Client: The target is [ribosomal protein bS18]-alanine N-acetyltransferase from Eubacteriales, with this sequence: MILIAPVNQEDIAAICEMERRFFSPPYSQSALEHEKTHPDAVFLAAREEERLVGYVLLRCLGDEGELHRIAVLPEWRGRGIALGLLANGIDLCARRGAGTIWLEVREGNAPARALYSRFGFTQEGLRKRYYEDPQEDAVIMAYRAPRGKEETPC

The starting minibinder is: MKTIRAYFFLIDDDGRERPAEMEFELDGKNLEEEFERIQQEVFERLSEGLSEEQRERLRKQLRKFFENLKEEVLEYLRNQ

This is the structural model for those sequences.
């Protein structure tokens, strides 16, 4: 059973380890602790029992938001966890008024691009030589929340 | 007084998804009772149709989560 809930202090050490394992450069512990309490951040953890298996970090600024991180441990992939993290994170941003969510992803990251496309992100552009280690272009994608969430006013 | 919305989402062993949305007030009064009430309500909404073994695992996860959340809420209130 996988519980998706807000990140708490107990998760920070495990998130730091996943950051070092999967990202270059990783977020520092102090950066992650800042995001946990930042008013514009949406920071969710996925847990199996006491084990952190994934997380998502978004920032919601006015009518737009940004997906900064999503990660799931390799042995836990393919179970809908990443899709659940995205769905809940984006819904929280939308409730705060962020109707468009932006992201950057390595051009060669086919699994991530497929996940984002399946969720409803569309390619909006390309940023040349955006990534390092190795140098790689970024695909810019956006998700636009449906406008029909509000009840019809008179 | 401040209302916090917390969102919980369970993916069970069969891959079924269950949401729970909860609101609670941050005023410092009866905080322990409020956390017990919220924890029980989240458990009831997420645990429908689960086996007794699955329900026990969920109780343990929720207890741990709410213990940590209570510490964070108390820290927030001290800084007001």
């Amino acid at each position: 059973m996988i519980l998706i809930a807000p990140v708490n202090q107990e998760d920070i050490a495990a998130i730091c380890e996943m950051e070092r394992r999967f990202f270059s450069p990783p977020y520092s512990q102090s950066a992650l602790e800042h995001e946990k309490t930042h008013p514009d951040a949406v920071f969710l953890a996925a847990r199996e029992e006491e084990r952190l298996v994934g997380y998502v970090l978004l920032r919601c600024l006015g009518d737009e938001g940004e997906l900064h991180r999503i990660a799931v441990l390799p042995e836990w992939r393919g179970r809908g966890i990443a899709l659940g993290l995205l769905a809940n994170g984006i819904d929280l941003c939308a409730r705060r008024g962020a109707g468009t969510i932006w992201l950057e992803v390595r051009e060669g990251n086919a699994p991530a691009r497929a996940l984002y496309s399946r969720f409803g992100f569309t390619q909006e552009g390309l940023r040349k030589r955006y990534y390092e280690d190795p140098q790689e272009d970024a695909v810019i994608m956006a998700y636009r929340a449906p406008r029909g969430k509000e009840e019809t006013p008179c | 007084m401040k209302t916090i919305r917390a969102y919980f989402f369970l993916i069970d062993d069969d891959g079924r998804e269950r949401p729970a949305e909860m609101e609670f007030e941050l005023d410092g009064k009866n905080l322990e009772e409020e956390f017990e009430r919220i924890q029980q309500e989240v458990f009831e909404r997420l645990s429908e149709g689960l086996s007794e073994e699955q329900r026990e695992r969920l109780r343990k996860q929720l207890r741990k989560f709410f213990e940590n959340l209570k510490e964070e809420v108390l820290e927030y209130l001290r800084n007001q």

Consultant: Every structure and binding verdict here comes from prediction rather than measurement.

Client: What happens with N68L and E72Q, in the binder's second helix?

Consultant: The design is predicted to bind worse. Originally, binder N68 hydrogen-bonds to target E10, while binder E72 forms a salt bridge with target K36 and a hydrogen bond to the target's Q9 backbone. The variant has no reliable placement. Losing polar partners could explain that, though the mutations can't be separated. The start remains the parent sequence.

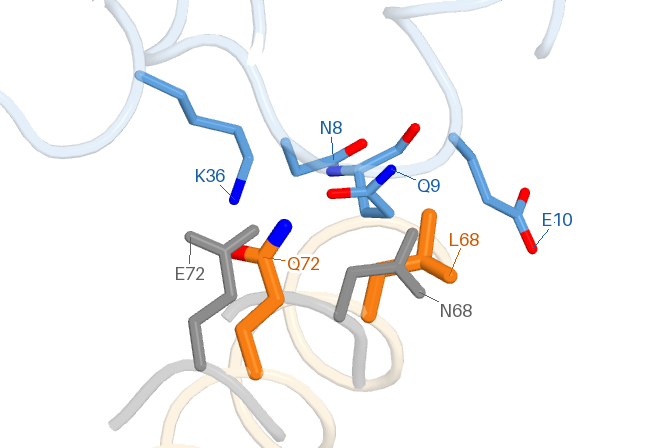
N68L and E72Q near target N8, Q9, E10 and K36, with old side chains gray, new ones orange and target residues blue. The close-ups each come from a single predicted structure, whose polar contacts are dashed; the text goes by what most predictions agree on, which may be fewer bonds.

Client: And Q54E with N68A, in the same helix?

Consultant: Predicted binding is about the same, so neither is kept. Binder E54 rests against target M1 just as glutamine does. Binder A68 gives up the hydrogen bond and only grazes target N8 and E10, which suggests that this bond is dispensable.

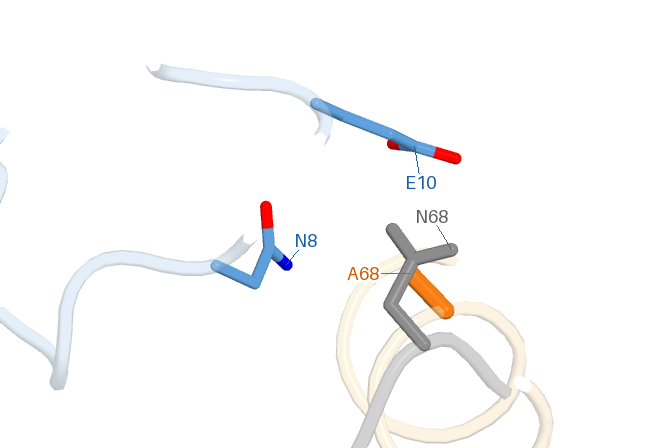
N68A beside target N8 and E10.

Client: What about F8Y, in the first strand?

Consultant: It is predicted to bind worse. Binder F8 lies against target L3 and A5, and with tyrosine the complex becomes uncertain. The only addition is a hydroxyl, which may be too polar or too bulky for this nonpolar patch.

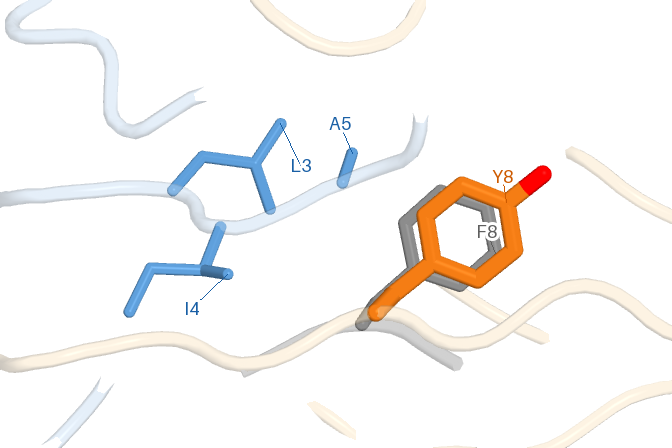
F8Y with target L3, I4 and A5.

Client: Suppose F8H is paired with Q61L, in the second helix?

Consultant: That pair is also predicted to bind worse, with no dependable pose. Binder Q61 hydrogen-bonds to the backbone of target R47 and E49, which a leucine side chain cannot do. Histidine meanwhile brings polarity toward target L3 and A5. Either could be responsible.

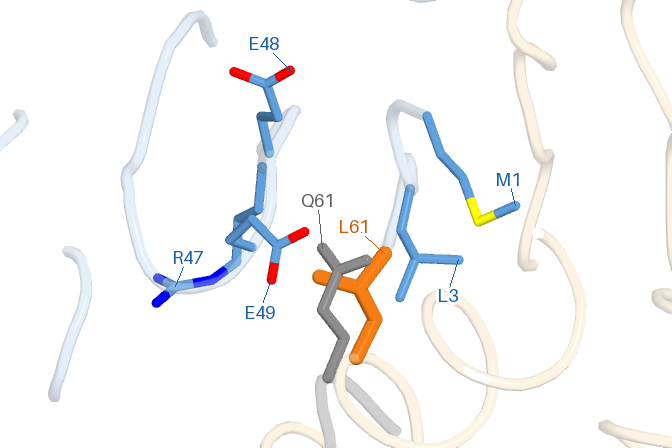
Q61L among target M1, L3, R47, E48 and E49.

Client: How does F8A do alone?

Consultant: Worse binding is predicted, and the binder's position is unresolved. Alanine is nonpolar, but its methyl group probably leaves empty much of the space that phenylalanine fills against target L3 and A5.

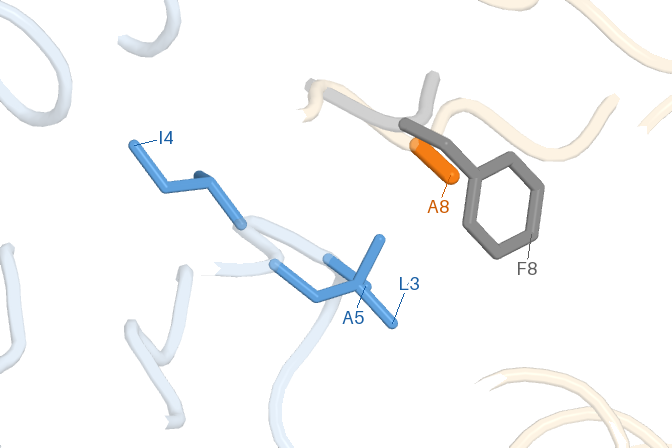
F8A facing target L3, I4 and A5.

Client: What do F65Y and E71R do in the second helix?

Consultant: This design is predicted to bind better and becomes the parent sequence. Binder F65 touches target A5 and P6; tyrosine keeps the A5 contact and adds a hydrogen bond to the P6 backbone. Binder E71 has no steady partner, whereas arginine reverses the charge and forms a salt bridge with target E10. Both look useful, but neither is tested alone.

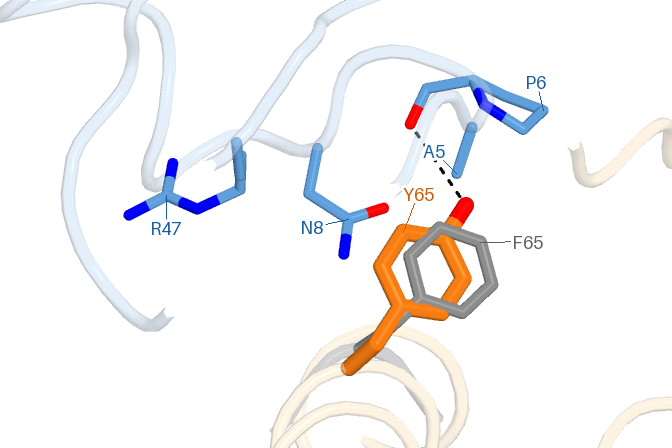
F65Y near target A5, P6, N8 and R47.

Client: From there, what about I11E in the first strand, with Y65S?

Consultant: It is predicted to bind far worse. Binder I11 pairs its backbone with target I2 and nestles against that residue. No trustworthy pose emerges for the variant, but a charge plausibly suits this spot poorly, and serine lacks the ring and reach that let binder Y65 engage target A5 and P6.

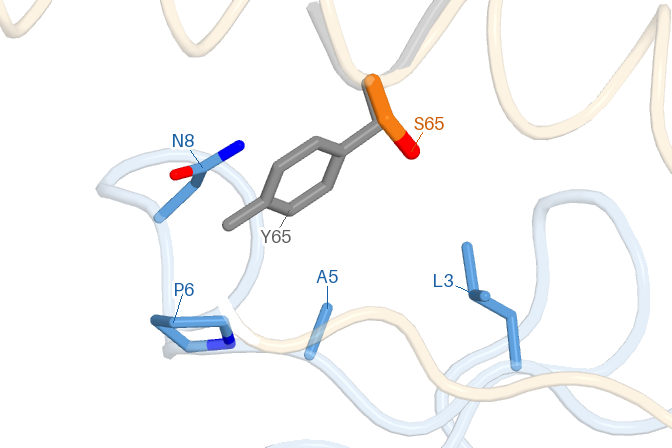
Y65S laid onto the parent's pose, with target L3, A5, P6 and N8.

Client: And I11V with E21A, in the second strand?

Consultant: Together they are predicted to bind worse. Binder V11 preserves the backbone bond to target I2 and touches both I2 and I4, but binder A21 loses glutamate's salt bridge to target R95. That is the visible loss, although the smaller valine may also contribute.

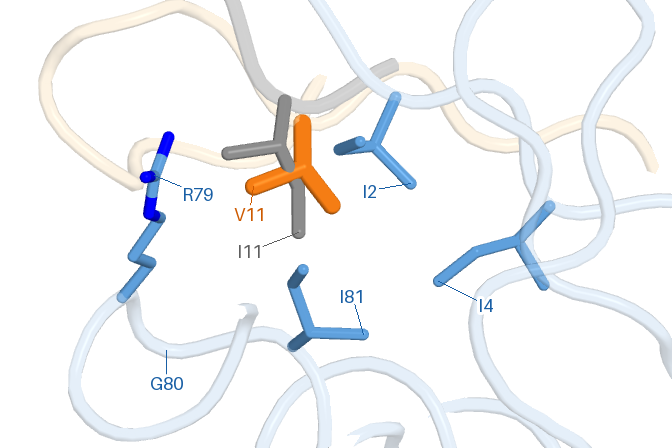
I11V among target I2, I4, R79, G80 and I81.

Client: What if I11A comes with Y65F?

Consultant: Far worse binding is predicted, without a settled pose. Restoring phenylalanine removes the hydroxyl that can bond to the target's P6 backbone, and alanine removes most of the side chain that meets target I2. The two losses may compound.

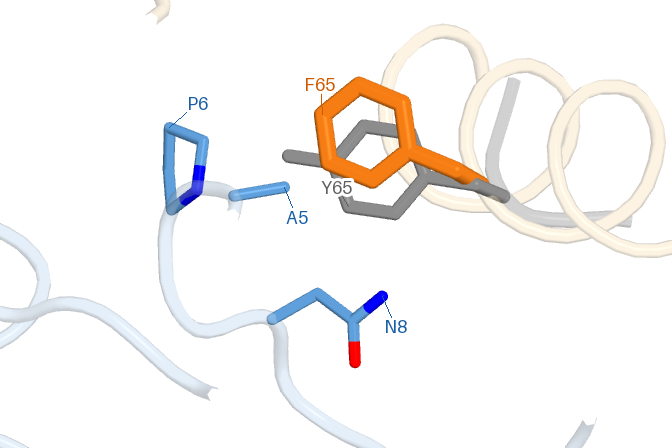
Y65F beside target A5, P6 and N8.

Client: How about I11T with the loop mutation L50M?

Consultant: This design is predicted to bind far worse. In the parent sequence, binder I11 and L50 make nonpolar contacts with target I2 and M1, respectively. Threonine adds polarity and methionine adds flexibility, but the variant's placement is too uncertain to show what goes missing.

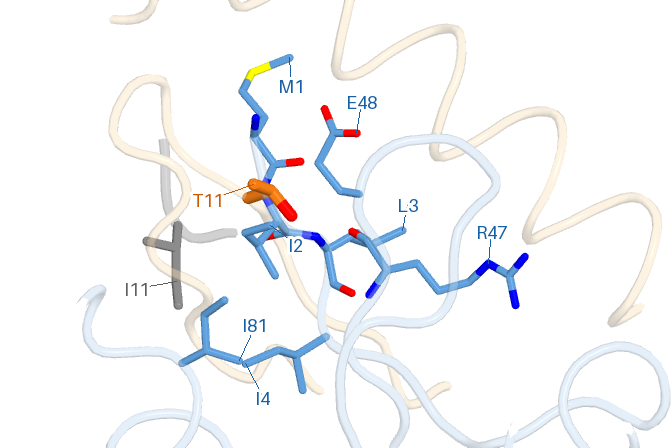
I11T laid onto the parent's pose, with target M1, I2, L3, I4, R47, E48 and I81.

Client: What comes of F9H, in the first strand, with N68L?

Consultant: The combination is predicted to bind worse. Binder H9 retains phenylalanine's backbone pairing with target I4 and its packing against I4 and N88, and gains a hydrogen bond to N88. Binder L68 touches target N8 and E10 but loses the bond to E10. Perhaps partly burying histidine costs more than its new bond repays, or leucine suits its polar neighbors poorly.

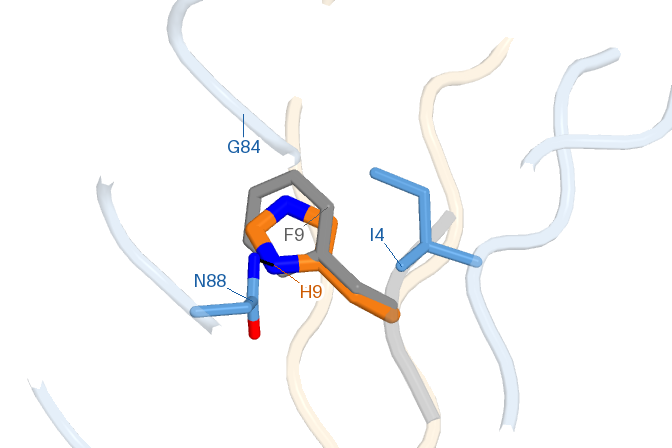
F9H with target I4, G84 and N88.

Client: And L10F in the first strand, with L46F in the first helix?

Consultant: That design is predicted to bind far worse and can't be placed with confidence. Binder L10 sits against target M1, while binder L46 just brushes target L3. Two larger rings may crowd the interface or the binder's own core.

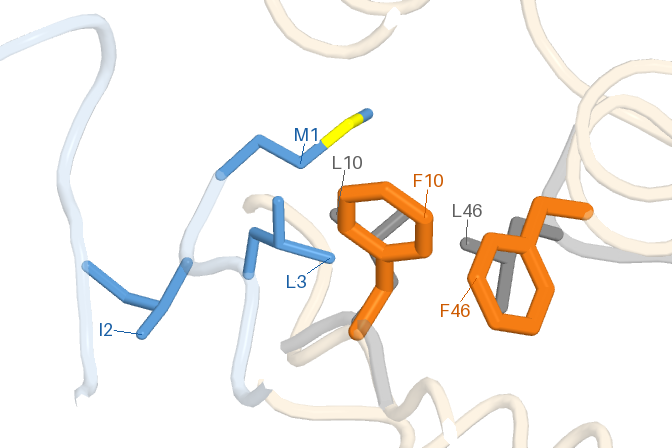
L10F and L46F near target M1, I2 and L3.

Client: What if L10F is instead paired with Y7L, on the same strand?

Consultant: Again the prediction is far worse binding, with no clear pose. Binder Y7 leans on target L92, which leucine may not reach as well. L10F, next to target M1, is common to both designs and so is suspect, but it is never isolated.

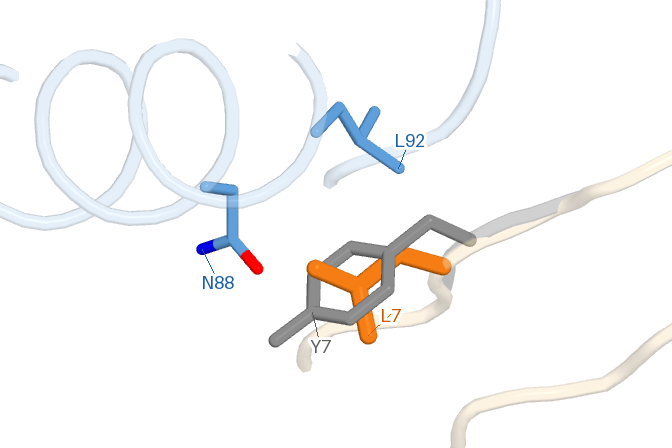
Y7L beside target N88 and L92.

Client: How does I11V fare with E17L, in the second strand?

Consultant: It is predicted to bind worse. Binder V11 keeps the backbone bond and packing with target I2. Binder L17 reaches target G84, where glutamate has no steady contact, but binder R57 loses touch with target M1. The added contact apparently doesn't offset the other changes.

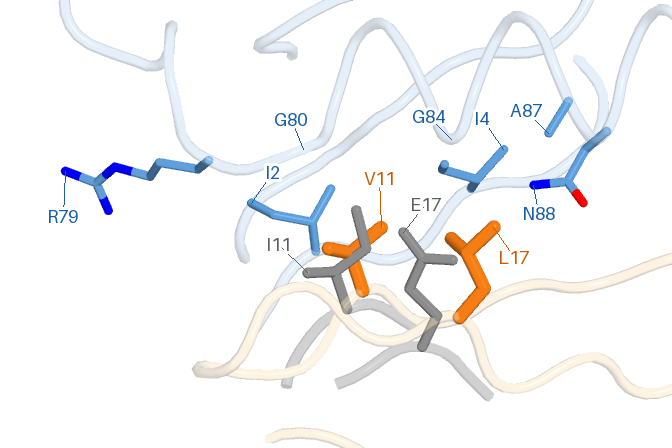
I11V and E17L among target I2, I4, R79, G80, G84, A87 and N88.

Client: What about L69V, in the second helix?

Consultant: Predicted binding is essentially unchanged, and the parent sequence stays. Binder L69 only skims target N8, and valine makes no lasting contact, so that touch probably contributes little.

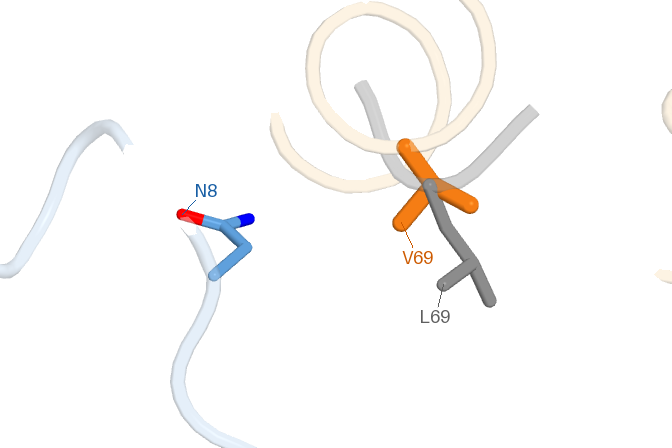
L69V near target N8.

Client: And P19R, in the second strand?

Consultant: This one is predicted to bind better, and it joins the parent sequence. Proline has no steady target contact, whereas binder R19 reaches target N88 with a hydrogen bond, despite nearing the like charge of target R95. The gain belongs to this mutation, and may reflect the new bond or a more regular strand without proline.

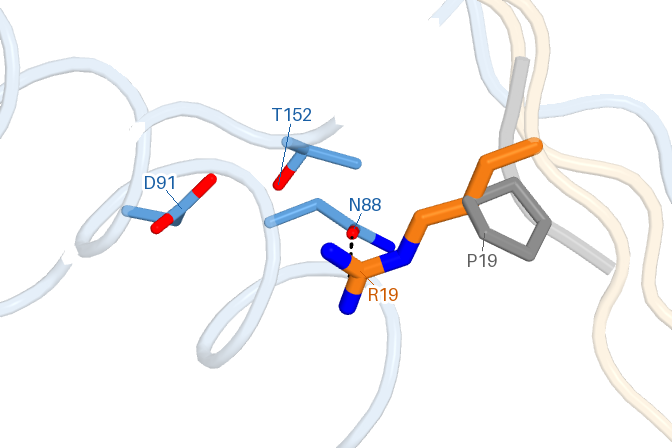
P19R with target N88, D91 and T152.

Client: How do I11L and L50V do together?

Consultant: They are predicted to bind worse, so neither is kept. Binder L11 holds the backbone bond to target I2, but the shorter V50 in the binder's loop no longer reaches target M1. Binder Q54 and R57 also lose touch with M1, while binder L58 picks it up. Looser packing around that methionine may be the cost, though leucine's different shape at position 11 could matter too.

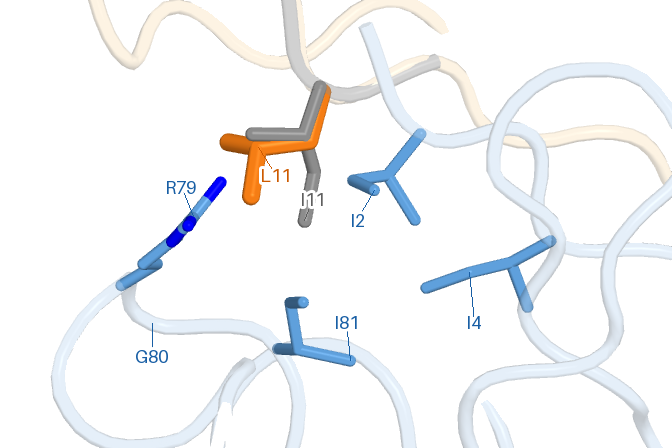
I11L among target I2, I4, R79, G80 and I81.

Client: What happens with F8L plus K64R, in the second helix?

Consultant: The pair is predicted to bind better, and both are kept. In the current parent sequence, binder F8 packs only against target A5; leucine meets both L3 and A5, although binder L10 loses its contact with target L3. Binder K64 has no steady partner here, while arginine lies against target E50, close to the positive target R47. Leucine may offer a better nonpolar fit, but the credit can't be divided.

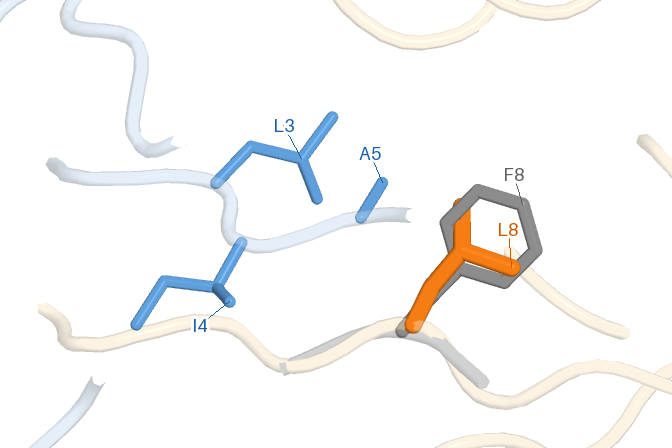
F8L facing target L3, I4 and A5.

Client: Which design is best overall?

Consultant: The one carrying F8L, P19R, K64R, F65Y and E71R. It has a confidently modelled interface and is predicted to bind far better than the start: MKTIRAYLFLIDDDGRERRAEMEFELDGKNLEEEFERIQQEVFERLSEGLSEEQRERLRKQLRRYFENLKREVLEYLRNQ

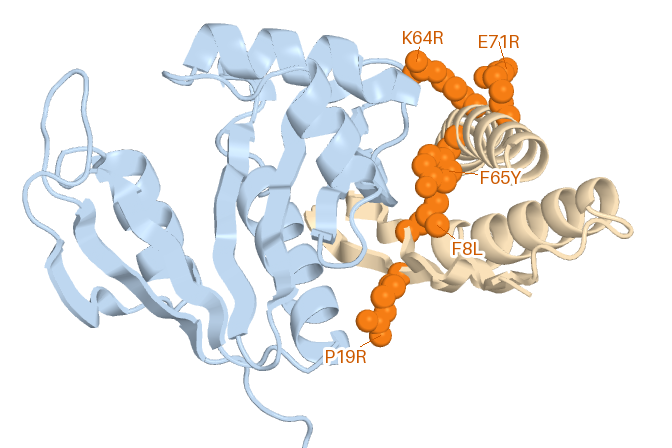
The final complex, with the target pale blue, the binder pale orange and side chains that differ from the start as orange spheres.

Client: So what does this target want from a binder?

Consultant: The predictions favor a strand that pairs with the target's N-terminal strand, through backbone bonds from binder F9 to target I4 and binder I11 to target I2. Its side chains are largely hydrophobic: binder Y7 meets target L92, L8 covers target L3 and A5, and L10 joins L50 around target M1. At binder position 8, leucine appears in the best design, while tyrosine and alanine each lower predicted binding.

Around that strand, the predictions favor longer side chains with polar ends. In the final model, binder R19 forms a salt bridge with target D91, Q61 bonds to the target's R47 backbone, and E72 pairs with target K36. Binder Y65 rests on target A5 and N8. Its earlier hydrogen bond and binder R71's salt bridge are absent from that model, so those particular interactions are less certain.

The predictions argue against small or polar residues at binder position 11, extra bulk at 10, and removing the polar contacts at 61 and 72, though these lessons rest on paired mutations. They favor keeping isoleucine at 11, since even the designs with valine or leucine there are predicted to bind worse.